Substitutions in a nanobody against a Paenibacillus phosphatase

A tyrosine on a helix, close to a loop with exposed backbone, marks this site on the probable 2-phosphosulfolactate phosphatase from Paenibacillus. Nothing was tested at the bench: all structures and effects on binding are a model's predictions.

Target: MQVDVIASVNEARAIELANRTVIVIDVLRATSTIITALAHGASGILPVETVQQAKQAARDGDITGGERNCKKIPGFDAGNSPFEYMGESVYGKRVVLTTSNGTRAIHKASKADVILAGAFLNASECARTAYQLRKDIAVLCAGTQDEFAFEDALCAGLIVAELFRLGRQEQEMRTNDLGSILVSAYRHHEGAIPEALLACSGGMRLAKLGYANDVEYCAGIDTVSVVPVWVQQMMLPFAT

Starting nanobody: EVQLVESGGGLVQAGGSLRLSCVASGITLENNNLAWYRQPPGNERDWVATIANGVIVFADSVKGRFTVSRDNAKNTLYLQMNSLEPEDTATYYCWDARHRIWGQGTLVTVSS

Folding the sequences together gives this model.
């Protein structure tokens, strides 16, 4: 089984995604928010790339959510803080979501065989789900403004490490040079992931805006087991 | 065997207090997203509160009256309910998002 890490959406090519399971990662905060909303009973997530698309797609009873520059979009029901998606605000409701990077990454991966949403929150279950699909895997980091994001890369390293653990004594596991380096980077920070995320550029930006609790939450490893899967333009809970 | 078991429910007069416990066996509650839900008689199950990474989020209807805590040494989640109202009458359930399991529930009846 081949597991390749792609550092940002701009580095993704269609041939690298074809015939694969793609795990999309945007730790701070889009995939963490999607995972949280589905874990707390959202009926589905409709990720859209623009504010106008979100307004056009929203129906009565939907929750509109999203951010630009880490701030809630004016007129929307919710921002991109996972804490806004933990209860009655989302239970049984469809969420129409637009974010600066994460929703674009999901749409970029749309030609893959399977698309999953991963974060620290669901890392082991996401890895197990991808492993059981018996396809080669691409771990696609969303990045920030098409650039490398520290938090996405650390999470990719964790997911690669978990995939190698699952394949031990079953089959040959291979990864690219980026995957190998990021496993080592993850292990260096193991036991101190919240501190690492608060110190990176994305985490510091969120903390300055009053979202330090979001960063600490998104750094939590295996606190939920929901694995979002892309089905007919929506993220839904994977049925196991 | 993995289980969540709620206890501490009962009959209480309006304005009273109760403390609910949710004890886990076969798993640890430590870093998990944990929630309290309630099901009023004849109604759907409603969210009450979530604890996630030490941060607690409450439904508006209980905010300021309820608190949540976790004792990792006892593998127990608590719901402290103060200033109880008849509308708080329900069967209360705990939920673990990591293991995707519910407890069996404990009944709280608040009389006027």
């Amino acid at each position: 089984m081949q597991v390749d890490v792609i550092a940002s959406v701009n580095e993704a090519r269609a041939i690298e995604l074809a015939n694969r399971t793609v795990i999309v990662i945007d730790v701070l905060r889009a995939t963490s928010t999607i995972i949280t909303a589905l874990a707390h009973g959202a009926s589905g997530i409709l990720p859209v790339e623009t504010v106008q698309q979100a307004k056009q797609a929203a129906r009565d009873g939907d929750i509109t959510g999203g951010e630009r520059n880490c701030k809630k979009i004016p007129g929307f029901d919710a921002g991109n803080s996972p804490f806004e998606y933990m209860g009655e605000s989302v239970y049984g409701k469809r969420v129409v979501l637009t974010t600066s990077n994460g929703t674009r990454a999901i749409h970029k991966a749309s030609k893959a065989d399977v698309i999953l949403a991963g974060a620290f929150l669901n890392a082991s279950e996401c890895a197990r789900t991808a492993y059981q699909l018996r396809k080669d895997i691409a771990v696609l980091c969303a990045g920030t403004q098409d650039e490398f994001a520290f938090e996405d890369a650390l999470c990719a390293g964790l997911i690669v490490a978990e995939l190698f653990r699952l394949g031990r004594q079953e089959q040959e596991m291979r990864t690219n040079d980026l995957g190998s380096i990021l496993v080592s980077a993850y292990r260096h920070h193991e036991g101190a992931i919240p501190e690492a995320l608060l110190a990176c550029s994305g985490g510091m930006r969120l903390a300055k805006l009053g979202y330090a609790n979001d960063v600490e939450y998104c750094a939590g490893i295996d606190t939920v087991s929901v694995v979002p899967v892309w089905v007919q333009q929506m993220m839904l809970p994977f049925a196991t | 065997e993995v289980q969540l078991v709620e206890s501490g429910g009962g009959l209480v007069q309006a304005g009273g207090s109760l403390r609910l416990s949710c004890v886990a066996s076969g798993i640890t509650l430590e870093n998990n997203n944990l929630a309290w839900y309630r099901q009023p008689p004849g109604n759907e199950r409603d969210w009450v509160a979530t604890i996630a990474n030490g941060v607690i989020v409450f439904a508006d209807s209980v905010k300021g009256r309820f608190t949540v805590s976790r004792d990792n040494a006892k593998n127990t989640l608590y719901l402290q309910m103060n200033s109880l109202e008849p509308e708080d009458t329900a069967t209360y359930y705990c939920w673990d998002a990591r293991h995707r399991i519910w407890g069996q529930g404990t009944l709280v009846t608040v009389s006027s």

Numbering is sequential along each chain, not by an antibody scheme. Each mutant is compared with the parent, the best design so far. Substituted residues are the nanobody's, and the residues they touch are the target's.

What follows from changing valine 57 to leucine and arginine 98 to asparagine? Val57 in CDR2 rests on Phe83, while Arg98 in CDR3 hydrogen-bonds to Ser225 and the Asp222 backbone.

Result: The modelled interaction gets much weaker, with no reliable placement on the target. Asparagine may be too short to reach Asp222.

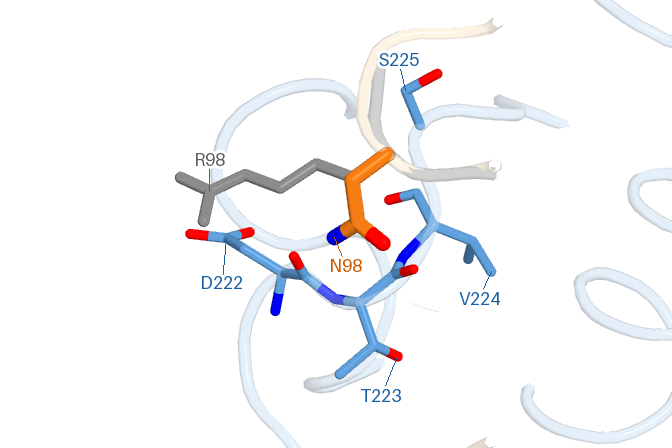
Arginine 98 to asparagine, overlaid on the parent's pose near Asp222 and Ser225, with the old side chain gray, the new orange and the target blue. Only one of the repeated predictions is pictured each time, with dashes for its possible hydrogen bonds; the discussion ignores those that don't recur across predictions.

What about asparagine 33 to tryptophan and alanine 59 to asparagine? Asn33 in CDR1 hydrogen-bonds to Tyr217, touches Val224 and pairs backbones with Thr223. Ala59 grazes Glu88.

Result: The predicted effect is strongly negative, and the pose becomes uncertain. Tryptophan may be too bulky here.

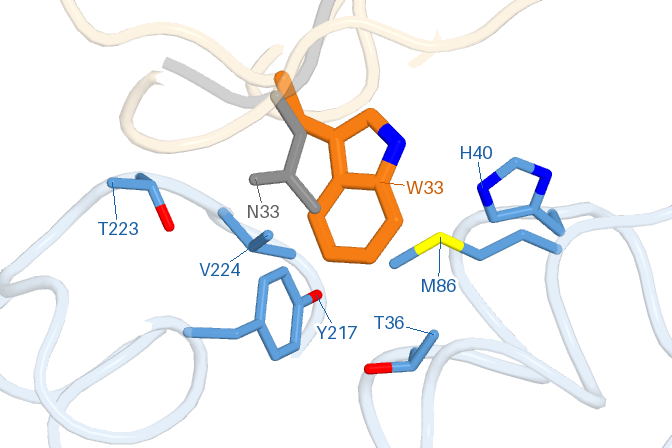
Asparagine 33 to tryptophan, among His40, Tyr217 and Val224.

How does the parent take asparagine 33 to serine, valine 57 to tyrosine, alanine 59 to leucine and arginine 100 to aspartate? The first three meet Tyr217, Phe83 and Glu88 respectively, and Arg100 skims Ser225, Val226 and Phe238.

Result: This mutant is far less likely to bind, by the model. No dependable pose remains to show why.

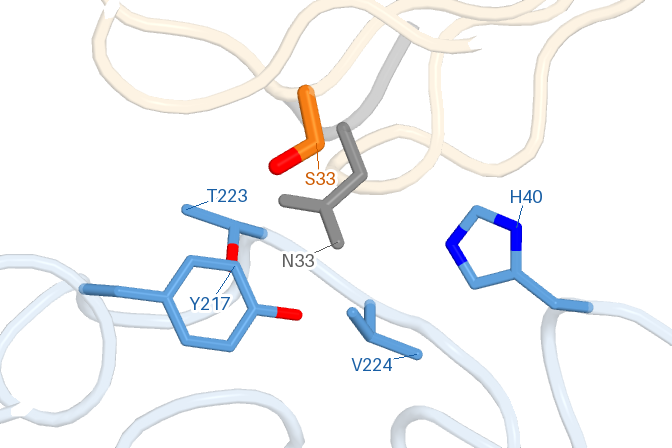
Asparagine 33 to serine, near Tyr217 and Val224.

What comes of asparagine 32 to serine, asparagine 53 to lysine, valine 55 to tryptophan and alanine 59 to phenylalanine? Asn53 hydrogen-bonds to the Glu216 backbone, Val55 lies against Phe83 and Asn213, and the others make only glancing contact.

Result: A much weaker modelled interaction, with no settled pose. The larger side chains could crowd CDR2.

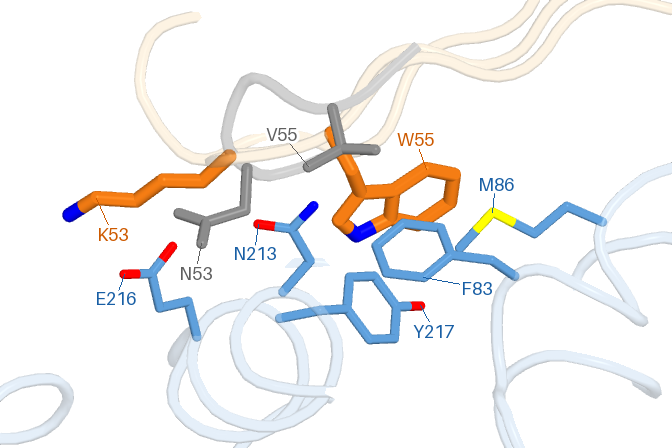
Valine 55 to tryptophan and asparagine 53 to lysine, overlaid on the parent's pose near Phe83 and Tyr217.

And threonine 50 to glutamine with arginine 100 to leucine? Thr50 sits against His40 and hydrogen-bonds to the Met86 backbone, while Arg100 brushes Ser225.

Result: The predicted effect is large and negative, leaving the docking unresolved. Glutamine may be too long for threonine's place.

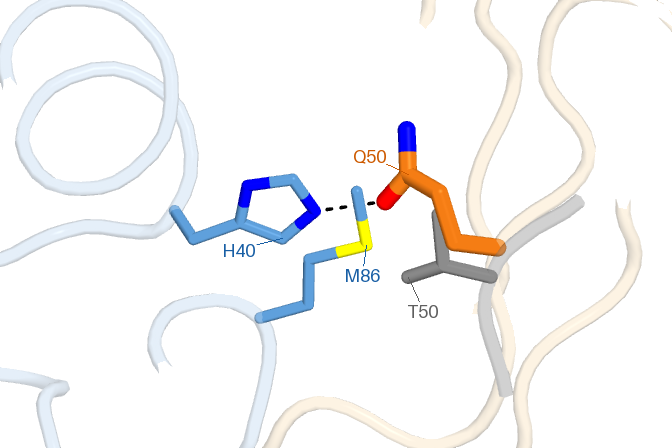
Threonine 50 to glutamine, beside His40 and Met86.

What happens with asparagine 32 to leucine, asparagine 33 to glutamine, asparagine 53 to isoleucine and arginine 98 to tyrosine? Asn33 and Asn53 lean on Tyr217, Arg98 holds Asp222, and Asn32 grazes it.

Result: By the model, binding is far less likely, and no pose is trustworthy. Tyrosine may be a poor replacement for a flexible, positive side chain beside Asp222.

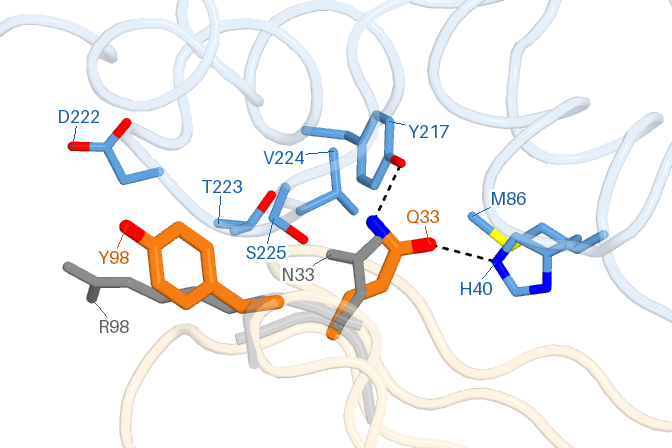
Asparagine 33 to glutamine and arginine 98 to tyrosine, near Tyr217 and Asp222.

How about asparagine 33 to aspartate, threonine 50 to serine, alanine 52 to valine and asparagine 53 to leucine? Ala52 touches Met86 and Tyr217, Thr50 meets Met86, and both asparagines meet Tyr217.

Result: The modelled interaction weakens greatly, without a clear pose. A charge beside Val224 could be costly, but no substitution is isolated.

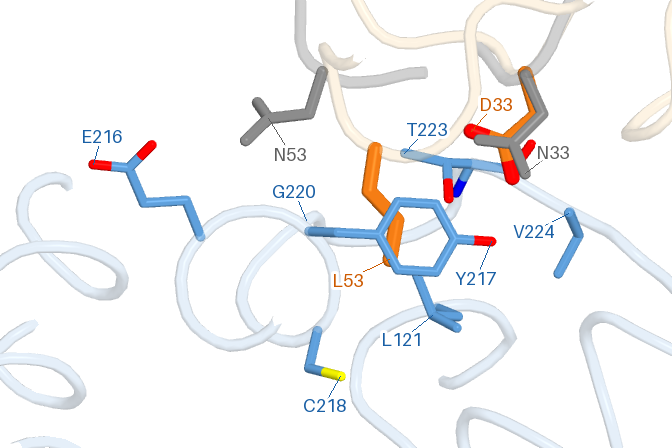
Asparagine 33 to aspartate and asparagine 53 to leucine, overlaid on the parent's pose around Tyr217.

What follows from asparagine 33 to leucine and valine 55 to phenylalanine? Asn33 hydrogen-bonds to Tyr217, and Val55 touches Phe83 and Asn213.

Result: The modelled interaction gets much stronger, and this mutant becomes the parent. Leu33 gives up the side-chain hydrogen bond but keeps its backbone pairing and nestles among His40, Tyr217, Thr223 and Val224. Phe55 extends to Glu216 and Tyr217. The nanobody's Tyr37 and Thr50 now hydrogen-bond to the target's His40. Fuller hydrophobic packing probably helps, though the two substitutions share the credit.

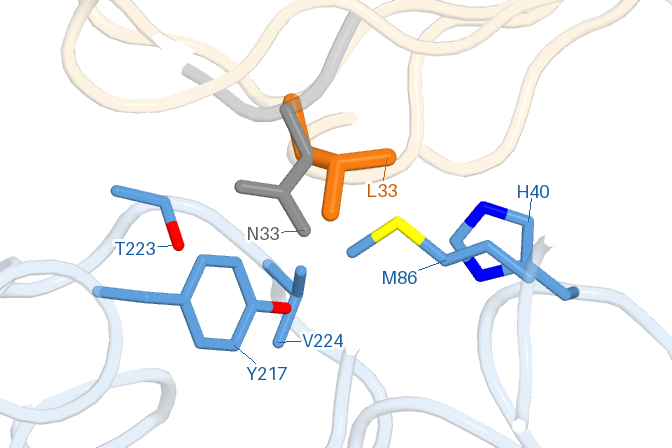
Asparagine 33 to leucine, among His40, Tyr217 and Val224.

What about alanine 97 to glycine and arginine 98 to lysine? Ala97 rests on Val224 and pairs backbones with Ser225, while Arg98 lies along Asp222 and Thr223.

Result: The predicted effect is negative, so the parent stays. Gly97 loses Val224, and Lys98 keeps its hydrogen bonds but not its packing. Removing alanine's methyl group may loosen CDR3.

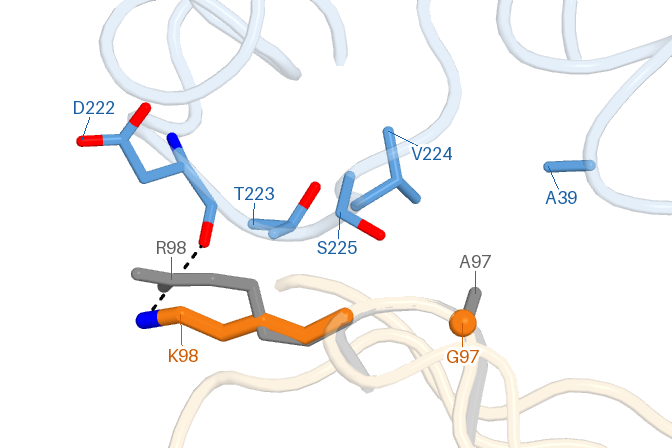
Alanine 97 to glycine and arginine 98 to lysine, along Asp222 to Ser225.

What comes of asparagine 53 to leucine and glycine 54 to arginine? Asn53 now hydrogen-bonds to the Tyr217 backbone, and Gly54 has no lasting partner.

Result: The mutant is more likely to bind, by the model, and both substitutions carry forward. Leu53 settles on Thr223, while Arg54 hydrogen-bonds to Asn213 and forms a salt bridge with Glu216. That charge pairing plausibly contributes, although Leu33 slips off Tyr217.

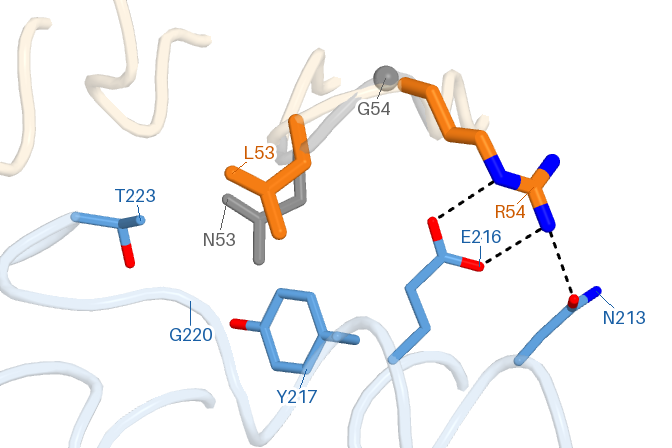
Asparagine 53 to leucine and glycine 54 to arginine, near Asn213, Glu216 and Thr223.

How do alanine 97 to glycine and arginine 98 to lysine fare in this parent? Ala97 touches Val224, and Arg98 spans Asp222 to Val224.

Result: The modelled interaction gets weaker, and the pair is dropped. Lys98 stays against Asp222, but Gly97 again loses Val224, a possible common cause.

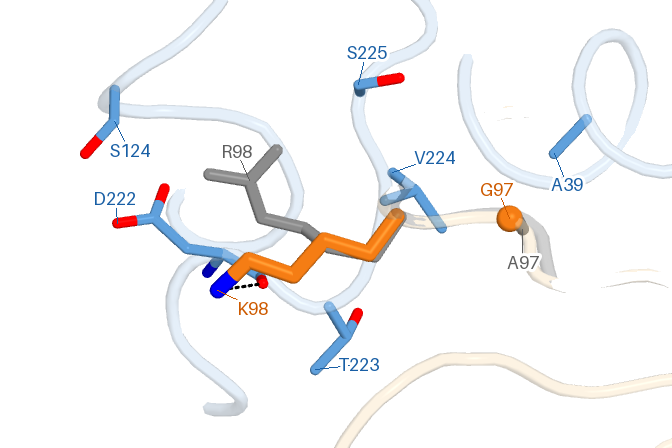
Alanine 97 to glycine and arginine 98 to lysine, near Asp222 and Val224.

What happens with threonine 28 to serine, asparagine 32 to serine, alanine 52 to valine and arginine 98 to lysine? Thr28 has no steady partner, Asn32 grazes Thr223, Ala52 touches Tyr217, and Arg98 holds Asp222.

Result: The predicted effect is positive, and all four enter the parent. Val52 adds packing on Thr223, Lys98 keeps its hydrogen bonds, and the serines add no contacts. The nanobody's Asn31 gains a hydrogen bond to the Asp222 backbone. Lysine's acceptability here suggests that glycine caused the earlier losses.

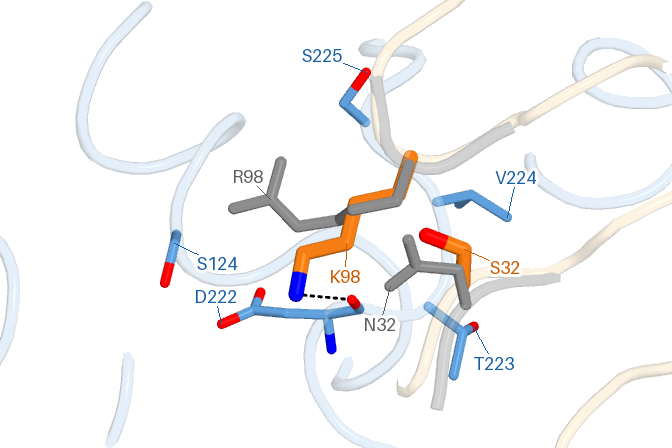
Arginine 98 to lysine and asparagine 32 to serine, near Asp222 and Thr223.

And asparagine 31 to glutamate with phenylalanine 55 to tyrosine? Asn31 hydrogen-bonds to the backbone of Ile221 and Asp222, while Phe55 lies against Phe83, Asn213, Glu216 and Tyr217.

Result: Binding becomes less likely, by the model, so the parent stands. Tyr55 gains hydrogen bonds to Asn213 and Glu216 but leaves Tyr217. Glu31 loses its backbone partners, perhaps because it cannot donate a side-chain hydrogen bond.

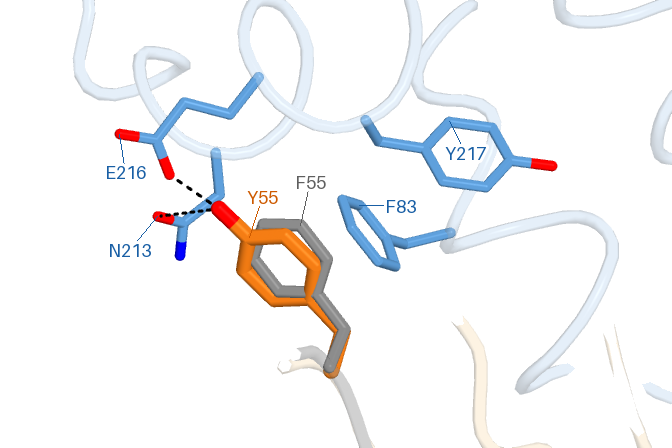
Phenylalanine 55 to tyrosine, among Phe83, Asn213, Glu216 and Tyr217.

What follows from valine 52 to phenylalanine, alanine 97 to tyrosine, lysine 98 to tyrosine and arginine 100 to methionine? The first three line the Thr223 loop, and Arg100 now forms a salt bridge with Glu125.

Result: The modelled interaction gets far weaker and loses any reliable pose. The added rings may overcrowd the loop, and both positive charges are gone.

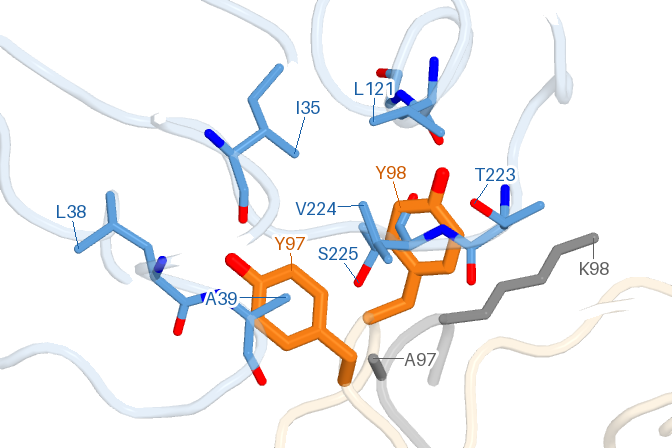
Alanine 97 and lysine 98 to tyrosine, overlaid on the parent's pose near Ala39 and Val224.

What about phenylalanine 55 to tryptophan and arginine 100 to aspartate? Phe55 touches Phe83 and Tyr217, while Arg100 engages Glu125, Ser225 and Thr240.

Result: The predicted effect is strongly negative. Trp55 retains the same partners, but Asp100 only brushes Ser225, and the nanobody's Asn31 loses its hydrogen bonds. Reversing the charge near Glu125 is the likelier cause.

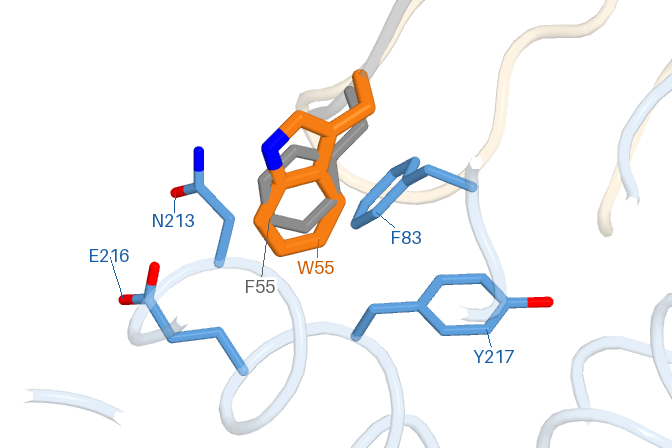
Phenylalanine 55 to tryptophan, near Phe83 and Tyr217.

What comes of asparagine 31 to tyrosine and arginine 54 to leucine? Asn31 holds the backbone of Ile221 and Asp222, and Arg54 pairs with Glu216 and Asn213.

Result: This mutant is less likely to bind, by the model. Tyr31 only skims the loop and Leu54 finds no steady partner, so the lost polar contacts probably explain it.

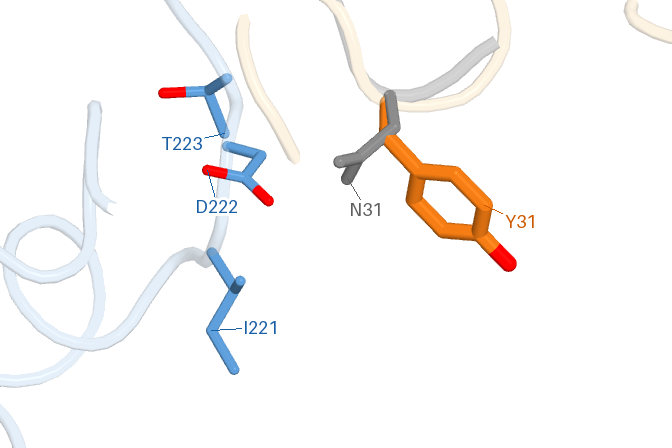
Asparagine 31 to tyrosine, beside Ile221, Asp222 and Thr223.

The best design is the last parent, carrying Ser28, Ser32, Leu33, Val52, Leu53, Arg54, Phe55 and Lys98. Its modelled interaction is much stronger than that of the starting nanobody, and its interface is confidently predicted.

Final nanobody: EVQLVESGGGLVQAGGSLRLSCVASGISLENSLLAWYRQPPGNERDWVATIVLRFIVFADSVKGRFTVSRDNAKNTLYLQMNSLEPEDTATYYCWDAKHRIWGQGTLVTVSS

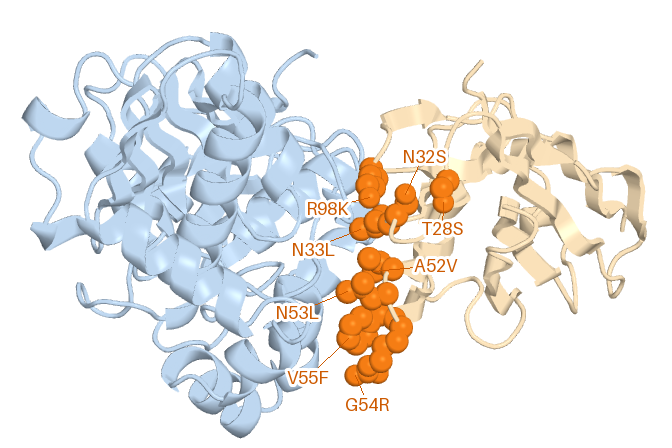
The whole final complex, target pale blue and nanobody pale orange, with side chains that differ from the start as orange spheres.

The predictions favor a hydrophobic center: the nanobody's Leu33 against the target's His40 and Val224, Val52 and Leu53 on Thr223, and Phe55 against Phe83 and Tyr217. Around it they favor positive side chains, with Arg54 at Glu216, Lys98 at Asp222 and Arg100 at Glu125. Asn31 supplies hydrogen bonds to the target's loop backbone, Ala97 fits against Val224, and Trp47, Thr50 and Val57 cover Met86.

The model disfavors mutants with polar residues or tryptophan in Leu33's place, glycine at 97, tyrosine at 98, aspartate at 100, or replacements for Asn31. Every substitution came with others, so these preferences are inferences from combinations.